The target is rubrerythrin from Chrysiogenaceae, possibly a single domain of the full protein.

Target sequence: MSKETLISYLNKQLHSEYQAMHTYMYHAATLQNEELAAALREFCREEQNHAIMLMDLIEHMGGVPEASCEVNVDQEDDILSSLVMSIAEEDSAVQMYTMIRDLMETPAQRTIIESTIAEEKRHHAVLQDLLAKAKKQMF

The site is a mostly helical surface. The target's L80, V84, M85 and A88 form a nonpolar strip bordered by acidic residues, and its Y9, M96, M99 and I100 form another nonpolar patch. The binder, an 86-residue minibinder, faces this site with its second and fourth helices.

Starting binder: MSDSMDRAMERHRERMEEAEDEDEEEEAILELFQDVLDLAETDDPEEWEEFVEEDYVEELGDDNRFVRKMRQMLLERVDFRKFAEE

Backbone model:
């Protein structure tokens, strides 16, 4: 695999982080539930850290991090669908970072990606718990 | 694999027939979304992509927000699987 191809896929993952940041930021501002909003604001900050990590990795490899992309935020104010879509995105992120980890050349790079995977798994678990509460109307 | 896709659509149709209001219909759509995502982990990516672009789109409509999200996730997962195999 070429370094240029790997950089291209890292930039695709960077775009997924931009998408997640905007989604969490939007829903934190618009969904009328403070417990949910607080969690989503924290997730947004953590996804920003993931974007920064990917930019640093891309630059270290001699690539150019892509600073912008088109994002498509679902603007419906429905808590259940927002949670379901966010859970799916977190699951996708775990899978994507797992593949990226296996492609990293150094143990240090793999450790950073494993830390990122652990954060995405925590997001997934929190969102699952919030979804269960929403289905029981315990919000 | 095609049997799993057929079963997911069959479950969806049953949920829609049993739905008594719009909230229950929305819940059925959410369950379908989750069922279809689970197929991505177990099925051939090309068969899954074809199912999404044909049966899933036909059920919900091309401009549906769940269809848009599913397409985004499909592209991410299929591209990376091919990449990781190299």
């Amino acid at each position: 695999m070429s370094k240029e191809t790997l950089i291209s896929y890292l930039n695709k993952q960077l775009h997924s982080e931009y998408q997640a940041m905007h989604t969490y930021m939007y829903h934190a501002a618009t969904l009328q539930n403070e417990e949910l909003a607080a969690a989503l604001r924290e997730f947004c900050r953590e996804e920003q850290n993931h974007a920064i990590m990917l930019m640093d990795l891309i630059e270290h490899m001699g690539g150019v991090p892509e600073a912008s992309c088109e994002v498509n935020v679902d603007q419906e104010d429905d808590i259940l669908s927002s949670l379901v879509m966010s859970i799916a995105e977190e699951d996708s992120a775990v899978q994507m970072y797992t593949m990226i980890r296996d492609l990293m050349e150094t143990p240090a790079q793999r450790t950073i990606i494993e830390s990122t995977i652990a954060e995405e798994k925590r997001h997934h678990a929190v969102l699952q718990d919030l979804l269960a509460k929403a289905k029981k109307q315990m919000f | 694999m095609s049997d799993s896709m057929d079963r997911a659509m069959e479950r969806h149709r049953e949920r829609m027939e049993e739905a008594e209001d719009e909230d229950e219909e929305e819940e059925a759509i959410l369950e379908l979304f989750q069922d279809v995502l689970d197929l991505a982990e177990t099925d051939d990516p090309e068969e899954w992509e074809e199912f999404v672009e044909e049966d899933y789109v036909e059920e919900l409509g091309d401009d549906n927000r769940f269809v848009r999200k599913m397409r985004q996730m499909l592209l991410e997962r299929v591209d990376f699987r091919k990449f990781a195999e190299e």

All structures here are computed, and every gain or loss in binding is a prediction rather than a measurement. Each design is made from the best so far, the working design, and compared with it. Changes always refer to binder residues.

## Design 1: F80->Y

F80->Y, in helix 4, has no clear predicted consequence for complex formation. The phenylalanine lies against the target's Y9, M96, M99 and I100, whereas tyrosine rests on Q95 and M99. Elsewhere, binder R77 gains a hydrogen bond to target Q95, which may help offset the lost packing. F80 stays.

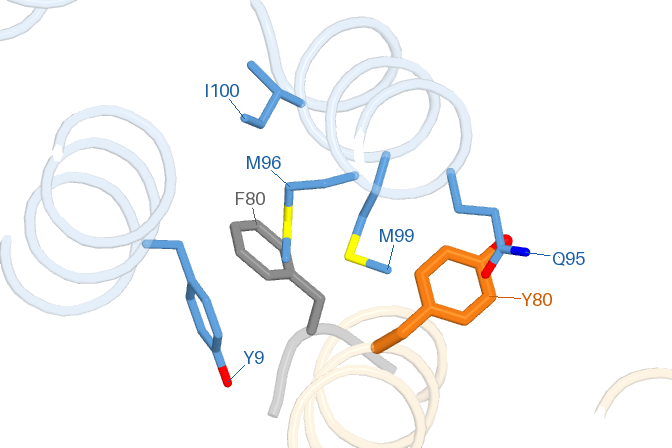
F80->Y near target Y9, Q95, M96, M99 and I100, with the old side chain gray, the new one orange and the target's residues blue. Throughout, dashed lines are the polar contacts of just the one model drawn; the text follows the consensus of the predictions, so the two can differ.

## Design 2: Q34->N

With Q34->N, in helix 2, predicted affinity is maintained. Glutamine leans on target V84, while the shorter asparagine hydrogen-bonds to target D91. The binder shifts, gaining some contacts and losing others, including its K69 salt bridge to target E89. The exchange appears even, and Q34 stays.

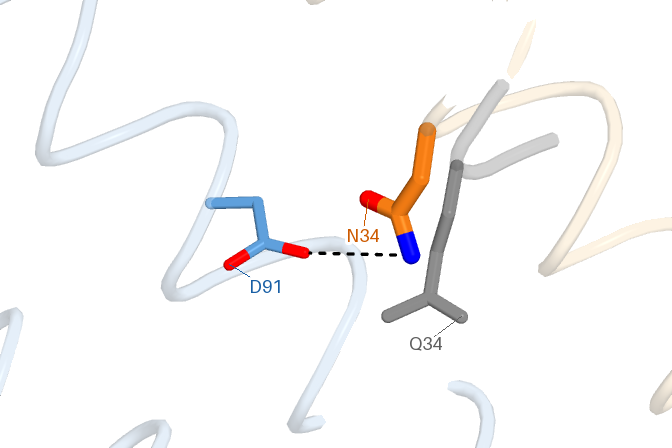
Q34->N near target D91, with the old binder overlaid on the new pose.

## Design 3: E41->F

E41->F leaves an about equally good binder in the prediction. This helix 2 glutamate sits near a like charge, target D91. Phenylalanine removes that pairing and packs against target Q95 and M99. Both effects look helpful, so the contacts do not explain the flat result. The change is dropped.

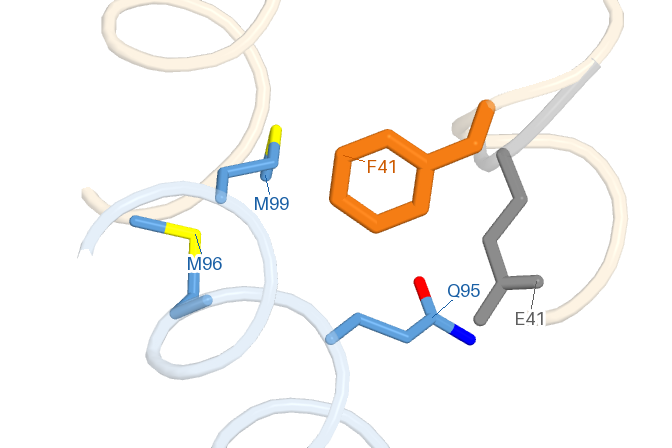
E41->F near target Q95, M96 and M99, with the old binder overlaid on the new pose.

## Design 4: M73->Q

Per the model, M73->Q probably leaves recognition of the target intact. In helix 4, methionine covers target A88 and E89. The polar glutamine instead hydrogen-bonds to target S92, and the binder shifts. The new bond may roughly repay the lost packing. M73 stays.

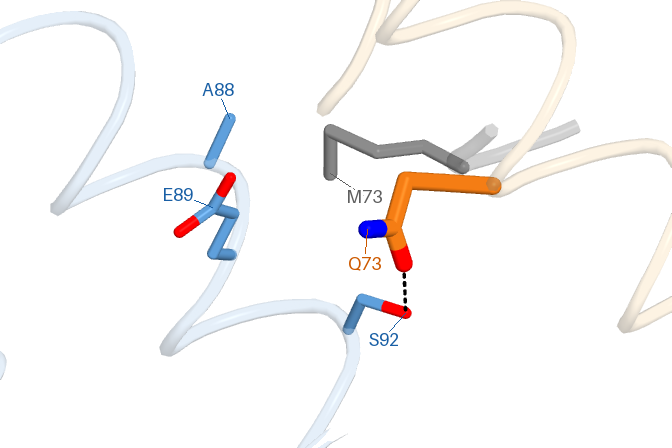
M73->Q near target A88, E89 and S92.

## Design 5: M73->L

Judged against the working design, M73->L confers improved predicted binding. Leucine covers the same target residues, A88 and E89, and binder R81 now reaches target M99. Leucine is branched and less flexible than methionine, so it may fit this spot at a smaller cost in lost motion. This becomes the working design.

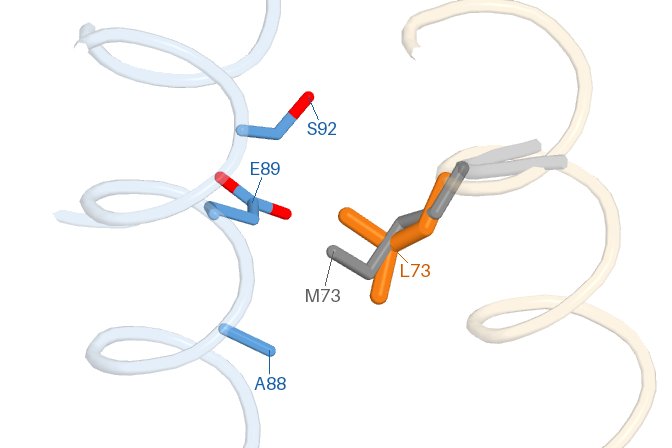
M73->L near target A88, E89 and S92.

## Design 6: R81->Q

What R81->Q produces is weaker predicted binding. Near the end of helix 4, glutamine touches target M99 just as arginine does, and binder R65 even adds contact with target M85. These contacts do not account for the loss. R81 stays.

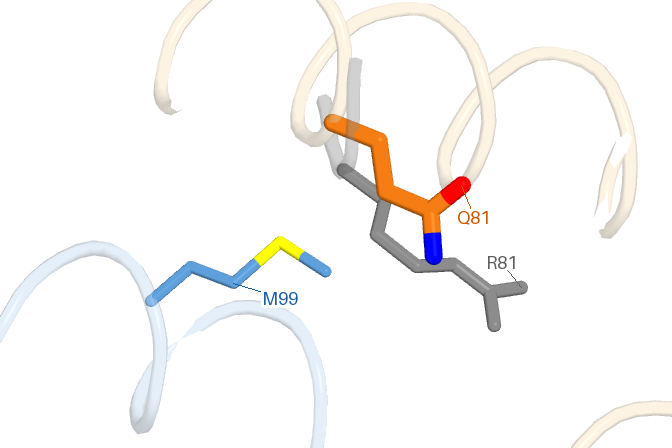
R81->Q near target M99.

## Design 7: R81->E

R81->E brings a predicted loss in complex formation. Glutamate also touches target M99, but binder F33 and F83 lose hold of target M85 and L6, respectively. Since a neutral and an acidic replacement both fall short, arginine's length or positive charge may help in this working design. R81 again stays.

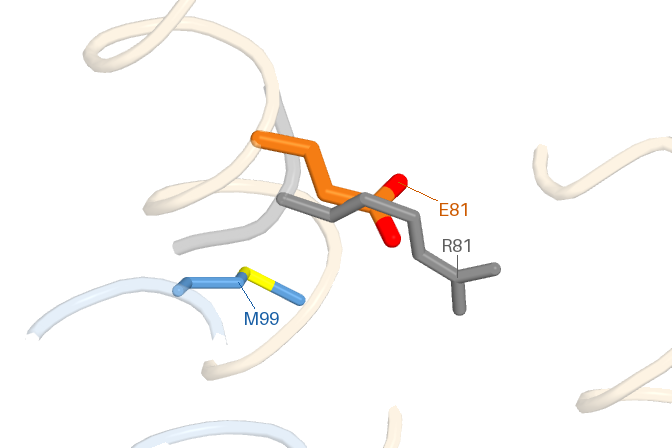
R81->E near target M99.

## Design 8: R65->L, Q72->L, L73->V, F80->L

With R65->L, Q72->L, L73->V and F80->L together, predicted affinity worsens greatly. No reliable arrangement of the complex emerges, so only the old helix 4 contacts can be read. R65 forms a salt bridge with target D74, and Q72 hydrogen-bonds to target E89. Leucine can do neither. Meanwhile, positions 73 and 80 get smaller side chains where they pack against the target. Any of these could contribute, and none is kept.

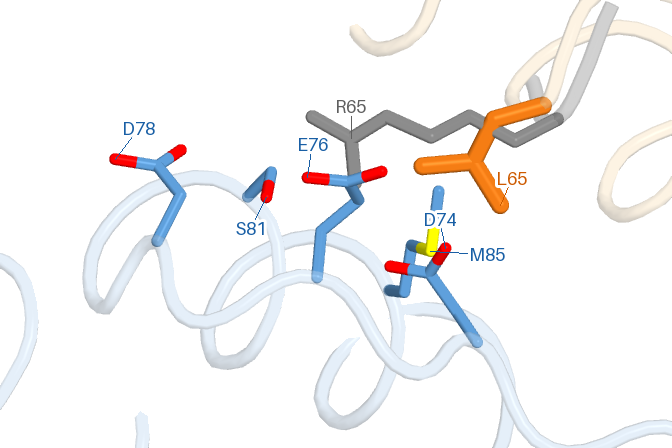
R65->L near target D74, E76, D78, S81 and M85, with the variant overlaid on the earlier pose.

## Design 9: D79->A

D79->A leaves the binder about as strong in the model. This helix 4 aspartate only grazes target Y9 and K12. With alanine, there is a backbone hydrogen bond to Y9, also seen with aspartate in the starting design. The side chain therefore seems to matter little. D79 stays.

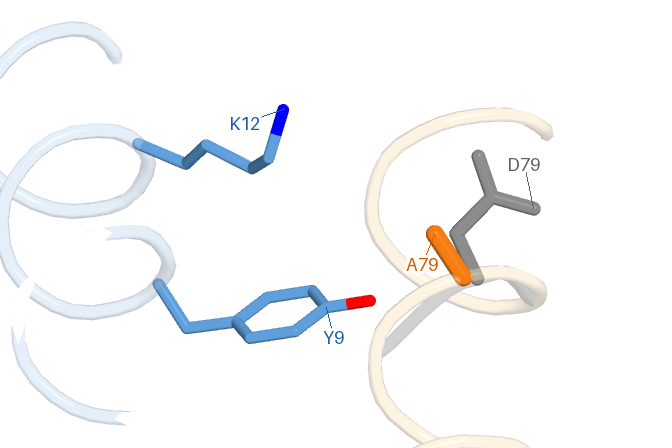
D79->A near target Y9 and K12.

## Design 10: L30->R, K69->I, E76->W, F83->L

Per the model, combining L30->R, K69->I, E76->W and F83->L severely impairs recognition. The binder cannot be placed with confidence. Arginine puts a charge where L30, in helix 2, meets target L80, S81 and V84. In helix 4, isoleucine cannot reproduce K69's salt bridge to target E89, and bulky tryptophan replaces a glutamate that hydrogen-bonds to target S16 and S92. The F83 ring, which covers target Y9 and its neighbors, is also gone. The effects cannot be separated, and all are discarded.

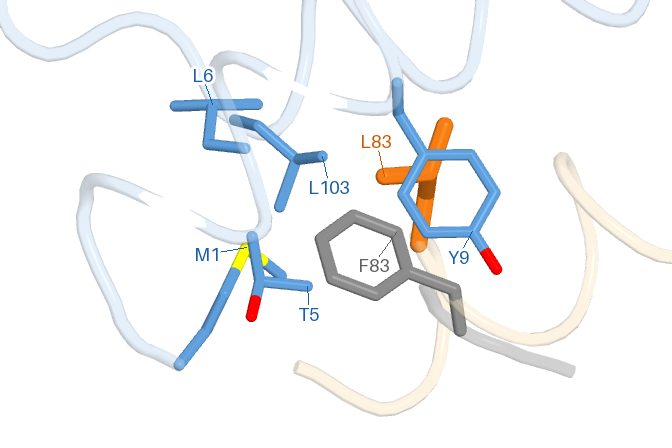
F83->L near target M1, T5, L6, Y9 and L103, with the variant overlaid on the earlier pose.

## Design 11: F66->I

Against the working design, F66->I confers much better predicted binding. In helix 4, phenylalanine touches target S81 and M85, while isoleucine keeps only M85. The binder shifts: its E26 hydrogen-bonds to S81, and its D23 settles against target L80, though near the like-charged D78. Binder L30 and F33 give up some packing. The smaller side chain may allow the helices to seat better overall. This becomes the working design, carrying L73 and I66.

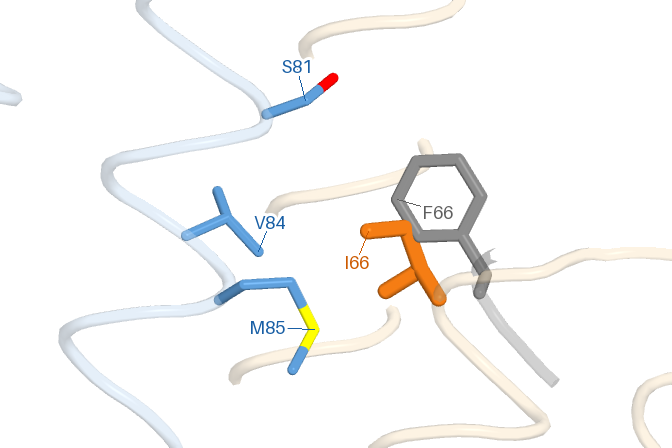
F66->I near target S81, V84 and M85.

## Design 12: A84->I

What A84->I produces is far weaker predicted binding. The alanine, at the end of helix 4, just brushes target M1. With the bulkier isoleucine, no dependable pose is found, so there are no new contacts to reveal a cause. A84 stays.

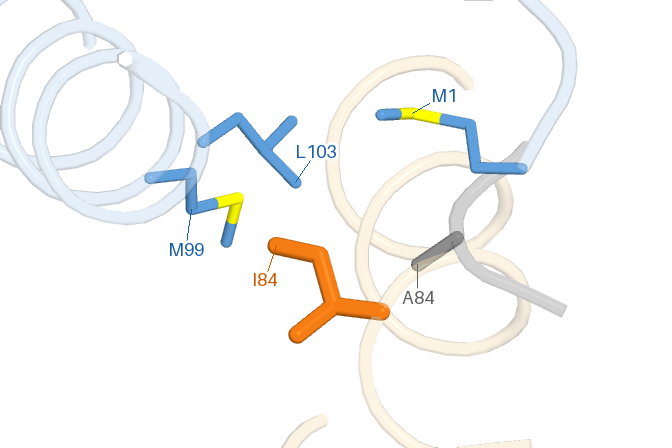
A84->I near target M1, M99 and L103.

## Design 13: D23->H

D23->H brings a large predicted loss in complex formation. Histidine removes the like-charge pairing between this helix 2 position and target D78, but it leaves target L80 for M138. Binder E26 loses its hydrogen bond to target S81, and binder E27 its packing on target K135. Those losses may outweigh the relief from repulsion. D23 stays.

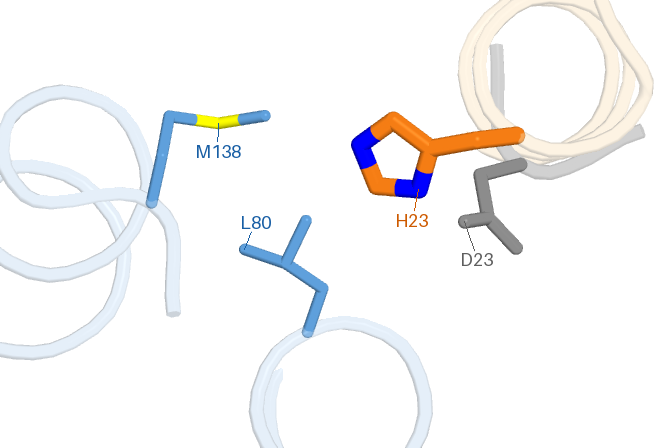
D23->H near target L80 and M138, with the old binder overlaid on the new pose.

## Design 14: R81->Q

With R81->Q, now alongside I66, predicted affinity drops sharply. Arginine has no consistent target contact here, and glutamine scarcely reaches target M99. Yet binder E26 and Q34 lose their hydrogen bonds to target S81 and D91, suggesting an indirect effect on how the binder sits. R81 stays.

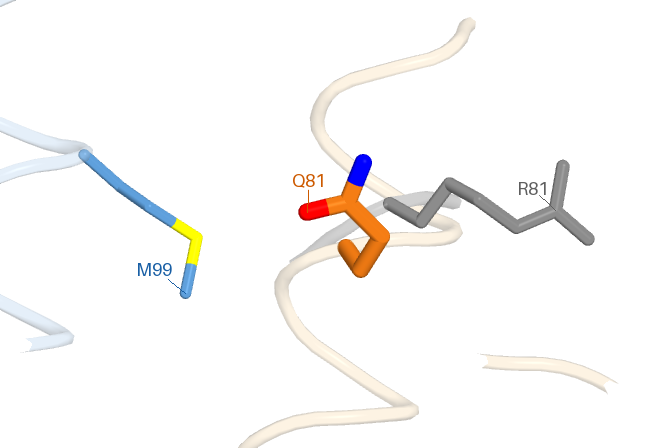
R81->Q near target M99.

## Design 15: D23->H, D38->E, R81->Q, A84->I

Together, D23->H, D38->E, R81->Q and A84->I leave a stronger predicted binder. H23 now hydrogen-bonds to target D78 and keeps the packing on L80, while I84 rests on target M99. Binder E26 is also no longer close to D78. In helix 2, E38 only skims target Q95, as aspartate does, and Q81 makes no lasting contact.

D23->H, R81->Q and A84->I each fare far worse alone, and D38->E is untested alone, so no single change earns the credit. A side chain's value evidently depends on the rest of the binder. The whole set enters the working design.

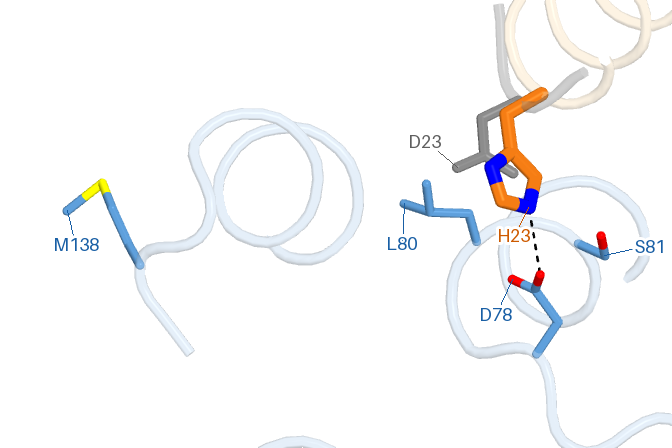
D23->H near target D78, L80, S81 and M138.

## Design 16: V57->P, L60->V, D63->E, V67->A

Per the model, V57->P, L60->V, D63->E and V67->A together probably leave recognition intact. They lie in helix 3, the following loop and helix 4. None touches the target consistently before or after, which fits the neutral result. They are not kept.

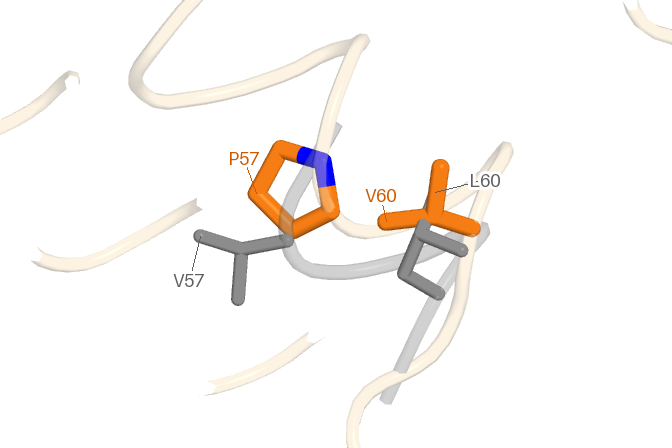
V57->P and L60->V, with no target residue close enough to be drawn.

## What the predictions favor

Design 15 is the overall best, carrying D23->H, D38->E, F66->I, M73->L, R81->Q and A84->I. Its interface is confidently modelled, and it is predicted to bind far better than the starting design.

Final binder: MSDSMDRAMERHRERMEEAEDEHEEEEAILELFQDVLELAETDDPEEWEEFVEEDYVEELGDDNRIVRKMRQLLLERVDFQKFIEE

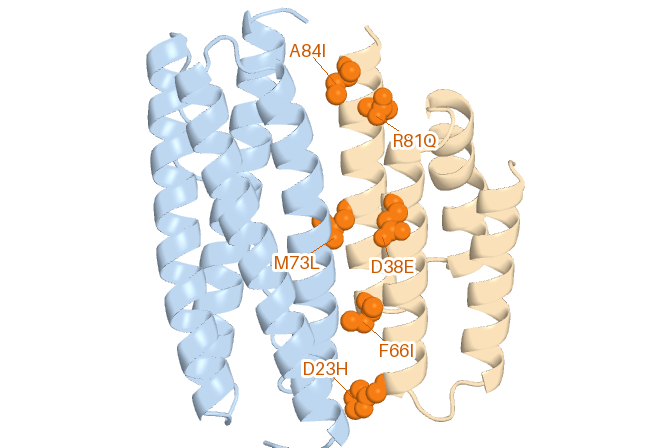
The final complex, with the target pale blue, the binder pale orange and the side chains that differ from the start as orange spheres.

The predictions favor medium-sized, branched nonpolar side chains along the target's central strip: binder I66 against M85 and binder L73 against A88. These are the only changes that help on their own. Binder L30, F33 and M70 complete that cover. The other nonpolar patch takes the binder's aromatic F80 and F83, with I84 beside target M99, and tyrosine is tolerated at 80.

Around the edges, the modelled interface uses complementary polar groups. Binder R65, K69 and E27 form salt bridges with target D74, E89 and K135, respectively. Binder H23, E26, Q34 and R77 hydrogen-bond to target D78, S81, D91 and Q95, in that order.

The predictions argue against replacing several of these packing and salt-bridge residues at once, and against introducing H23, Q81 or I84 in isolation. Removing a like charge or adding a hydrogen bond is not enough by itself, so each change is best judged by what happens across the whole interface.